A surface that mixes carboxylates, exposed backbone and hydrophobic side chains posed a double problem: a binder had to cover the nonpolar groups without stranding the polar ones away from water or a hydrogen-bond partner. The site, built largely of loops, belonged to the bacterial sulfoxide reductase catalytic subunit YedY, and the binder was a 118-residue nanobody. All structures and binding effects here were computed, and only experiments could confirm them.

Target sequence: MERLPPGQILTQRFPILTYGEEPEVSREAWRFALSGLVARPLTLTYEELLALPQVELTRDFHCVTRWSRLDVAWKGVRVRDLLERARPKEEAVAALVRSYGGYTTNLLLEDLLREDVILAHTLFGQPLPRERGGPVRLLVPHLYAWKSAKWVREIELLDHLELGFWERLGYHWRGDPWKEERFQEGPIPAASLRFRSRKEGP

Starting nanobody: QVQLQESGGGLVQAGGSLRLSCTTSGFTSSLDIYSWFRQAPGEEREFVGRILSFNGSTRYADSVKGRFTISRDNAKNTFYLQMNSLKTEDTAVYYCAAKNIFERGPYWGQGTQVTVSS

Structure prediction before any mutation:
């Protein structure tokens, strides 16, 4: 029975990989917005997040750098519950996720709607540490770890994909570990180049 | 060069059915999102539904759910809108649209008239 995606090595560790500066965001200062192509934009404080229905999940964690950690325990709020409240407009197909510190990544709306995608604030029963994305991170356990944005502050719904930080540098636009979607294969796709030149819109 | 062409519009009695087709040609990149819109006189263009090429996922406007179905035939570069249980309020010019998922806004067809009589 295959539990590891192709090209992954099992680890009992949970390595911390940080690119650039780690933002400092206290629980009291943390804010989250769900915006864009929604009928009812919403914002949350940390206290408001904790007041919503909570879910505890145990999921495997797959890093594009070839390691996987099994049975990682999280607690947080389902993004689909937030999306249900915000009422995505019919044209919405994708999202741009933004973090404190300027990190971005893109996701399909369908990926965000999975029942195990959460805004996570607790890891192994303890508050999420800053270096692992505290006070709150996005968890997208079915995709490679760079999609699980640390220090998450905003999910903006769009009628198209705008590429995020790693995707603009040549990482796969979706990042499915079971399809081994690590990098854009072949020539730089015209779509990737067009999105970089058109990401500002009109 | 790049073209979307609707066909299959016409006059139909309330309660009846009609199938619209949209043929795509001249695209150099893949198309990922295939959509139908409609516009009644004096009204804004309204989303009807769309299908994604990745997995066949569909979404429909509430006003047409359960009555309209979108499908694709990759071999013919054609996608369809099957309209059942038609109502007079479905009368409109129907537009097909398609795009690569990375583009803002779609390419549009010229429209085809659907008229539902009582």
């Amino acid at each position: 029975m295959e539990r590891l995606p192709p090209g992954q090595i099992l680890t009992q560790r949970f390595p911390i990989l940080t690119y650039g500066e780690e933002p400092e965001v206290s629980r009291e200062a943390w804010r989250f917005a769900l915006s864009g192509l929604v009928a009812r934009p919403l914002t949350l404080t940390y206290e408001e997040l904790l007041a919503l229905p909570q879910v505890e999940l145990t999921r495997d964690f797959h890093c594009v750098t070839r390691w996987s950690r099994l049975d990682v325990a999280w607690k947080g709020v389902r993004v689909r519950d937030l999306l249900e409240r915000a009422r995505p407009k019919e044209e919405a197909v994708a999202a741009l996720v933004r973090s404190y510190g300027g990190y971005t990544t893109n996701l399909l709306l369908e990926d965000l709607l999975r029942e195990d995608v959460i805004l996570a604030h607790t890891l192994f029963g303890q508050p999420l540490p800053r270096e692992r994305g505290g006070p709150v991170r996005l968890l997208v356990p079915h995709l490679y770890a760079w999609k699980s944005a640390k220090w998450v502050r905003e999910i903006e719904l769009l009628d198209h994909l705008e590429l995020g930080f790693w995707e603009r540098l040549g990482y796969h636009w979706r990042g499915d570990p079971w399809k081994e979607e690590r990098f854009q294969e072949g020539p730089i796709p015209a779509a990737s180049l067009r999105f970089r030149s058109r990401k500002e819109g009109p | 060069q790049v073209q979307l062409q609707e066909s299959g519009g016409g006059l139909v009695q309330a309660g009846g059915s009609l199938r619209l087709s949209c043929t795509t040609s001249g695209f150099t990149s893949s198309l990922d999102i295939y959509s139908w819109f409609r516009q009644a006189p004096g009204e804004e263009r309204e989303f009807v539904g769309r299908i994604l090429s990745f997995n066949g996922s569909t979404r429909y406007a509430d006003s047409v759910k359960g009555r309209f179905t979108i499908s694709r035939d990759n071999a013919k570069n054609t996608f369809y809108l099957q309209m059942n249980s038609l109502k007079t309020e479905d009368t409109a010019v129907y537009y097909c649209a398609a795009k690569n998922i990375f583009e803002r806004g779609p390419y549009w067809g010229q429209g085809t008239q659907v008229t539902v009589s009582s």

Residues were numbered sequentially along each chain, not by an antibody scheme. Each round compared one swap with the reference, the best design up to that point.

## Round 1: Ser57

The modeled complex suggested that alanine in place of Ser57, in CDR2, tightened binding relative to the starting design. Serine had hydrogen-bonded to the target's Glu110, whereas alanine rested against it. That bond may have been worth less than the cost of stripping water from the hydroxyl. Ala57 was carried forward.

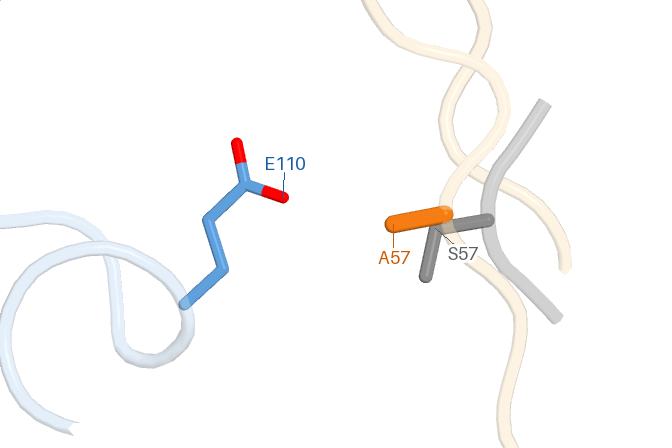
Alanine (orange) in place of Ser57 (gray), with the target's Glu110 in blue. Each close-up shows one of several predicted models, with close polar atoms joined by dashes; the discussion ignores those that don't recur across predictions.

## Round 2: Lys99

When arginine was introduced in place of Lys99, in CDR3, predicted binding declined. Both side chains hydrogen-bonded to the backbone of target Asp159, and the binder's Arg59 gained packing against target Glu90. These contacts did not explain the loss, and the reference stood.

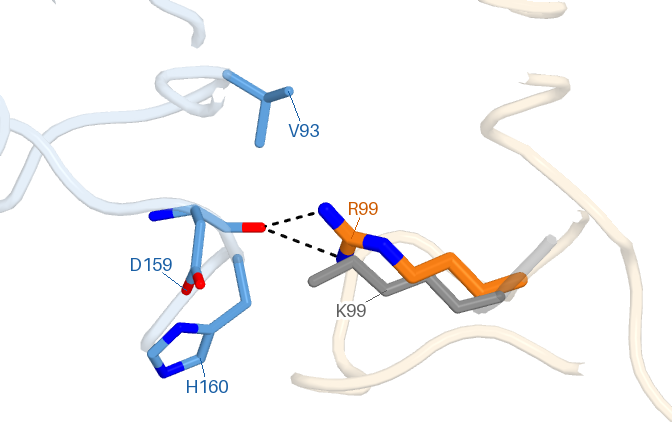
Arginine in place of Lys99, with target Val93, Asp159 and His160.

## Round 3: Lys99

For glutamine in place of Lys99, the direction of predicted binding was steeply downward. The variant could not be placed reliably on the target, so its contacts were uncertain. A shorter, neutral amide plausibly made a poor substitute for the ammonium group that had reached the target's Asp159 backbone. Lysine stayed.

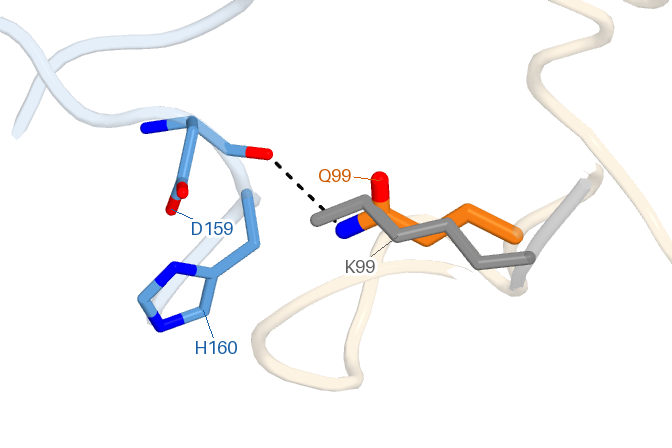
Glutamine in place of Lys99, with target Asp159 and His160.

## Round 4: Leu52

The variant with threonine in place of Leu52, set against the reference, was a stronger predicted binder. Leucine at this CDR2 position had made no consistent contact with the target, while threonine hydrogen-bonded to target Glu110. A compact hydroxyl-bearing side chain probably suited the carboxylate better than a hydrocarbon did. Thr52 joined Ala57 in the reference.

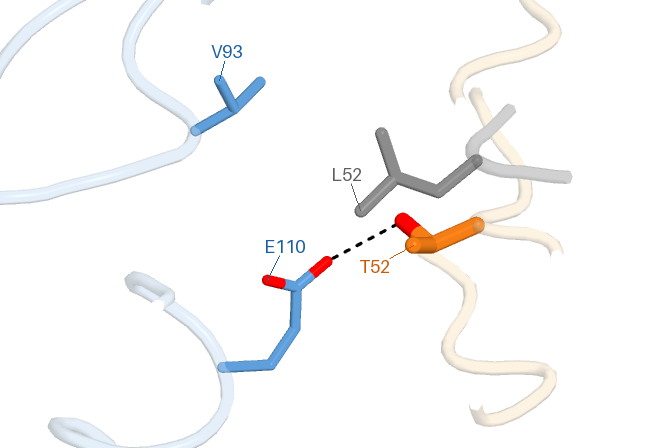
Threonine in place of Leu52, with target Val93 and Glu110.

## Round 5: Lys99

Modeling suggested that arginine in place of Lys99, now alongside Thr52, loosened binding. Arginine kept the bond to the target's Asp159 backbone and added packing on His160. Elsewhere, binder Arg59 gained contact with target Glu90, but binder Ile101 lost target Leu108. The bulkier guanidinium group may have fitted CDR3 less well in both backgrounds. The swap was dropped.

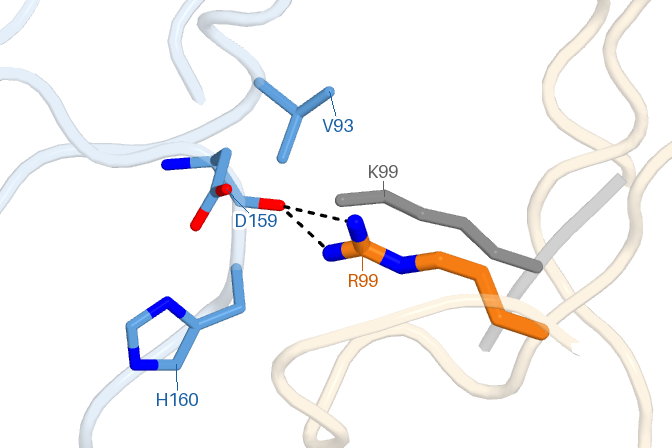
Arginine in place of Lys99, shown with the target's Val93, Asp159 and His160.

## Round 6: Phe54

With tryptophan in place of Phe54, in CDR2, computed binding declined. Phenylalanine had lain against the target's Leu108 and Trp173, with its backbone hydrogen-bonded to Lys179. Tryptophan retained only Leu108, and binder Ile101 lost its own contact with that residue. The larger ring apparently matched this patch poorly, and Phe54 remained.

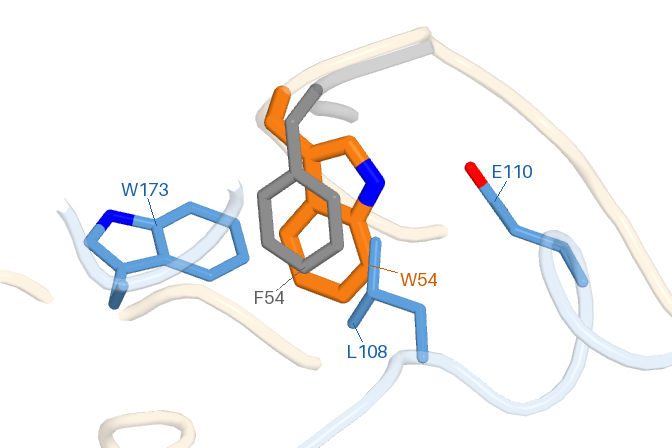
Tryptophan in place of Phe54, with target Leu108, Glu110 and Trp173.

## Round 7: Ile33

For leucine in place of Ile33, in CDR1, predicted binding moved in neither direction. Leucine packed against target Val93, which isoleucine had only grazed. Binder Arg59 gained contact with target Glu90 while binder Ile101 lost target Leu108, so the changes may have offset each other. The reference kept Ile33.

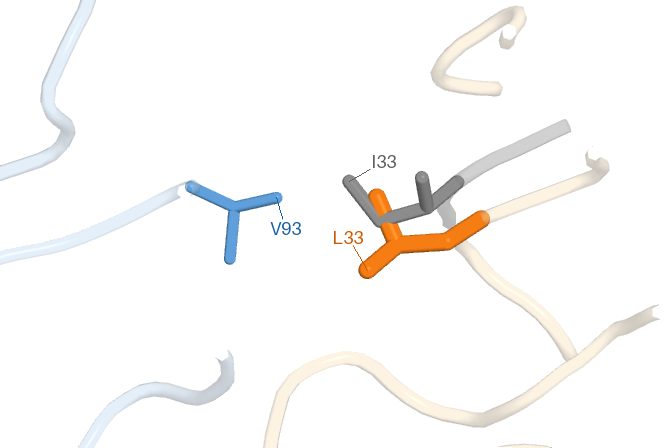
Leucine in place of Ile33, with target Val93.

## Round 8: Glu103

The variant with arginine in place of Glu103, in CDR3, was predicted to bind about as well as the reference. Either side chain merely brushed the target's Asp159 and His160. Tolerance of a full charge reversal suggested that this position faced mostly solvent. Glu103 was retained.

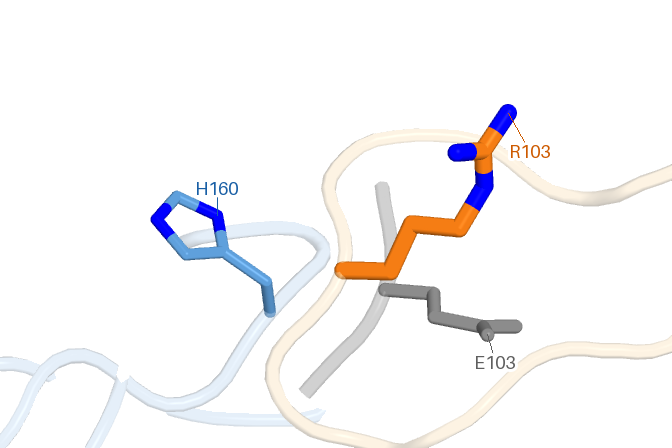
Arginine in place of Glu103, with target His160.

## Round 9: Arg104

The modeled complex suggested that leucine in place of Arg104, also in CDR3, greatly loosened binding. Both residues lay against target His160, so the contacts alone did not account for the drop. Arginine may have supplied a longer-range attraction to the acidic surface around target Asp159, which leucine could not offer. Arg104 stayed.

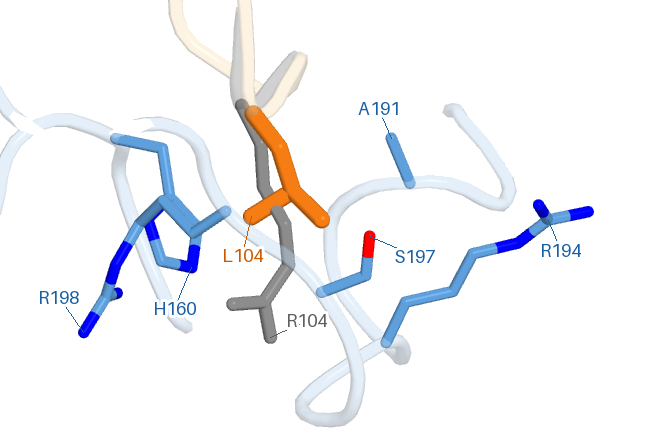
Leucine in place of Arg104, with the old binder laid onto the new pose and target His160, Ala191, Arg194, Ser197 and Arg198 drawn.

## Round 10: Asn55

When serine was introduced in place of Asn55, in CDR2, predicted binding improved greatly. Asparagine had only skimmed the target's Leu108, Glu110 and Arg174. Serine hydrogen-bonded to Glu110 through both its backbone and its side chain. Binder Phe54 now also packed on Glu110, and binder Arg59 gained a bond to the target's Lys89 backbone and packing against Glu90. The smaller residue probably let the loop settle around the carboxylate. Ser55 entered the reference.

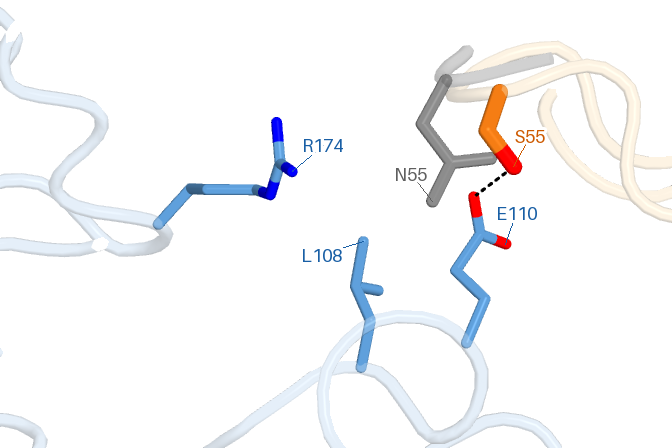
Serine in place of Asn55, with target Leu108, Glu110 and Arg174.

## Round 11: Arg104

With aspartate in place of Arg104, the direction of computed binding was sharply downward. Packing on target His160 disappeared, and the new carboxylate sat close to target Asp159. Repulsion probably contributed, but since neutral leucine had also fared badly, the loss of arginine's charge or reach was the likelier common cause. The reference was unchanged.

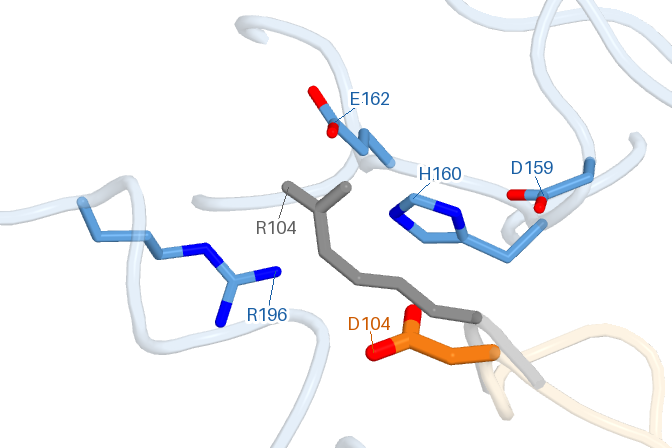
Aspartate in place of Arg104, with target Asp159, His160, Glu162 and Arg196.

## Round 12: Pro106

The variant with tyrosine in place of Pro106, in CDR3, was a stronger predicted binder than the reference. Neither residue consistently touched the target, leaving the gain unexplained by contacts. Proline restricts the backbone, so an effect on loop shape was one possibility. Tyr106 was carried forward.

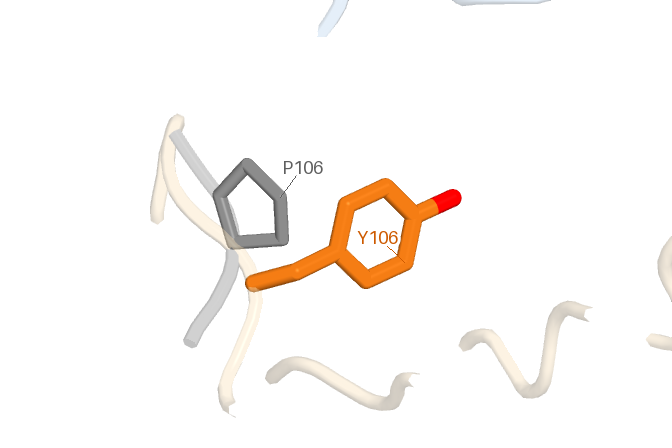
Tyrosine in place of Pro106, with no target residue near enough to be drawn.

## Round 13: Arg50

Modeling suggested that threonine in place of Arg50, in CDR2, loosened binding severely. Arginine had hydrogen-bonded to the target backbone at Glu90 and Ala92 and leaned on Val93, while threonine made no lasting contact. The nanobody shifted, and its Arg59 took over those backbone sites while losing its bond to target Pro88. Threonine was probably too short to reach, and the rearrangement evidently did not compensate. Arg50 was kept.

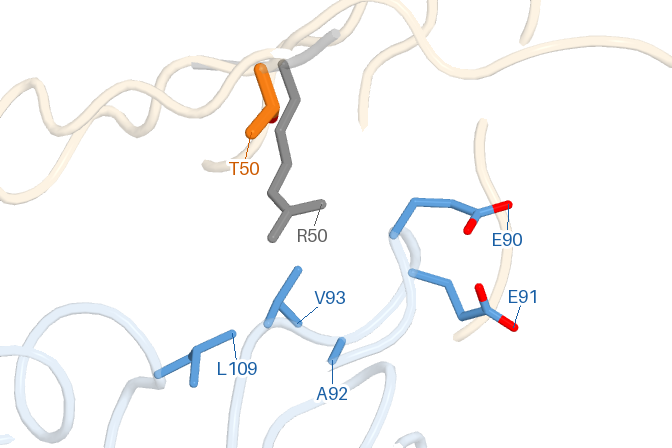
Threonine in place of Arg50, with target Glu90, Glu91, Ala92, Val93 and Leu109.

## Round 14: Thr52

When leucine was put back in place of Thr52, predicted binding declined steeply. Threonine had both hydrogen-bonded to and packed against target Glu110, which leucine scarcely met. Binder Phe54 lost its packing on Glu110, binder Ser55 lost its backbone bond to it, and binder Ile101 lost target Val93. This agreed with round 4 and suggested that threonine also helped seat its neighbors. Thr52 stayed.

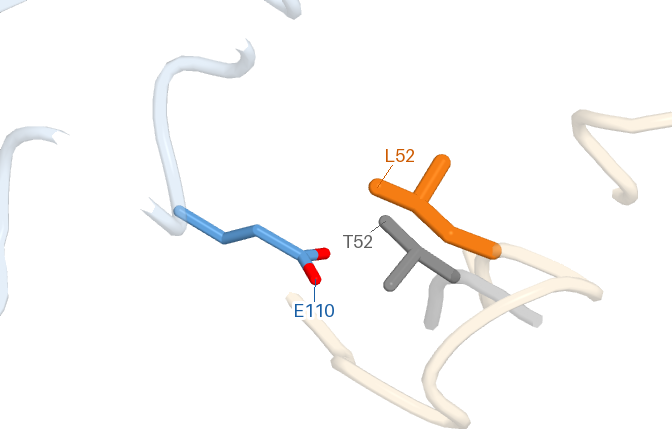
Leucine in place of Thr52, with target Glu110.

## Round 15: Phe54

For leucine in place of Phe54, predicted binding went strongly downward. Leucine still touched the target's Leu108 and Trp173 but no longer packed on Glu110. Together with the tryptophan result, this suggested a need for the size and flat shape of a phenyl ring, beyond hydrophobicity alone. Phe54 was retained.

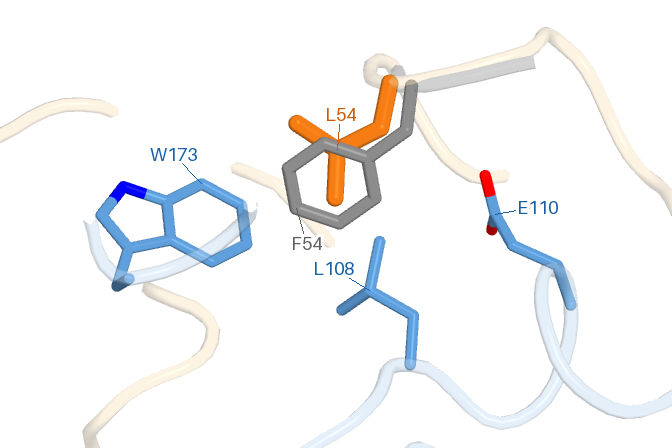
Leucine in place of Phe54, with target Leu108, Glu110 and Trp173.

## What the predictions favored

The best design was the reference from round 12, with threonine in place of Leu52, serine in place of Asn55, alanine in place of Ser57 and tyrosine in place of Pro106. Its predicted binding was far better than that of the start, and its interface was modeled with confidence.

Final nanobody: QVQLQESGGGLVQAGGSLRLSCTTSGFTSSLDIYSWFRQAPGEEREFVGRITSFSGATRYADSVKGRFTISRDNAKNTFYLQMNSLKTEDTAVYYCAAKNIFERGYYWGQGTQVTVSS

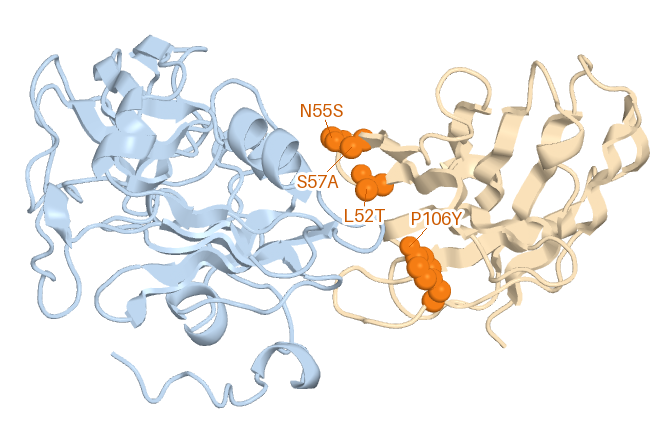
The whole final complex, with the target pale blue, the binder pale orange and the side chains that differ from the start as orange spheres.

Around the target's Glu110, the predictions favored small binder residues: hydroxyl groups at positions 52 and 55 to donate hydrogen bonds, and a methyl group at 57. For exposed target backbone they favored long, positively charged donors, with binder Arg50 reaching Glu90 and Ala92, and binder Lys99 reaching Asp159. They also preferred arginine at 104, against target His160, and tyrosine over proline at 106, outside the contact surface.

The hydrophobic patch at target Leu108 and Trp173 was best served by phenylalanine at 54. Binder Ile101 and Phe102 extended that cover to target Leu161 and its surroundings, while binder Phe47 and Arg59 met the loop around target Glu90, though none of these was varied. Positions 33 and 103 tolerated the swaps tried. The predictions argued against leucine at 52, tryptophan or leucine at 54, a short side chain at 50, leucine or an acid at 104, and replacing Lys99 with glutamine or even with similarly charged arginine.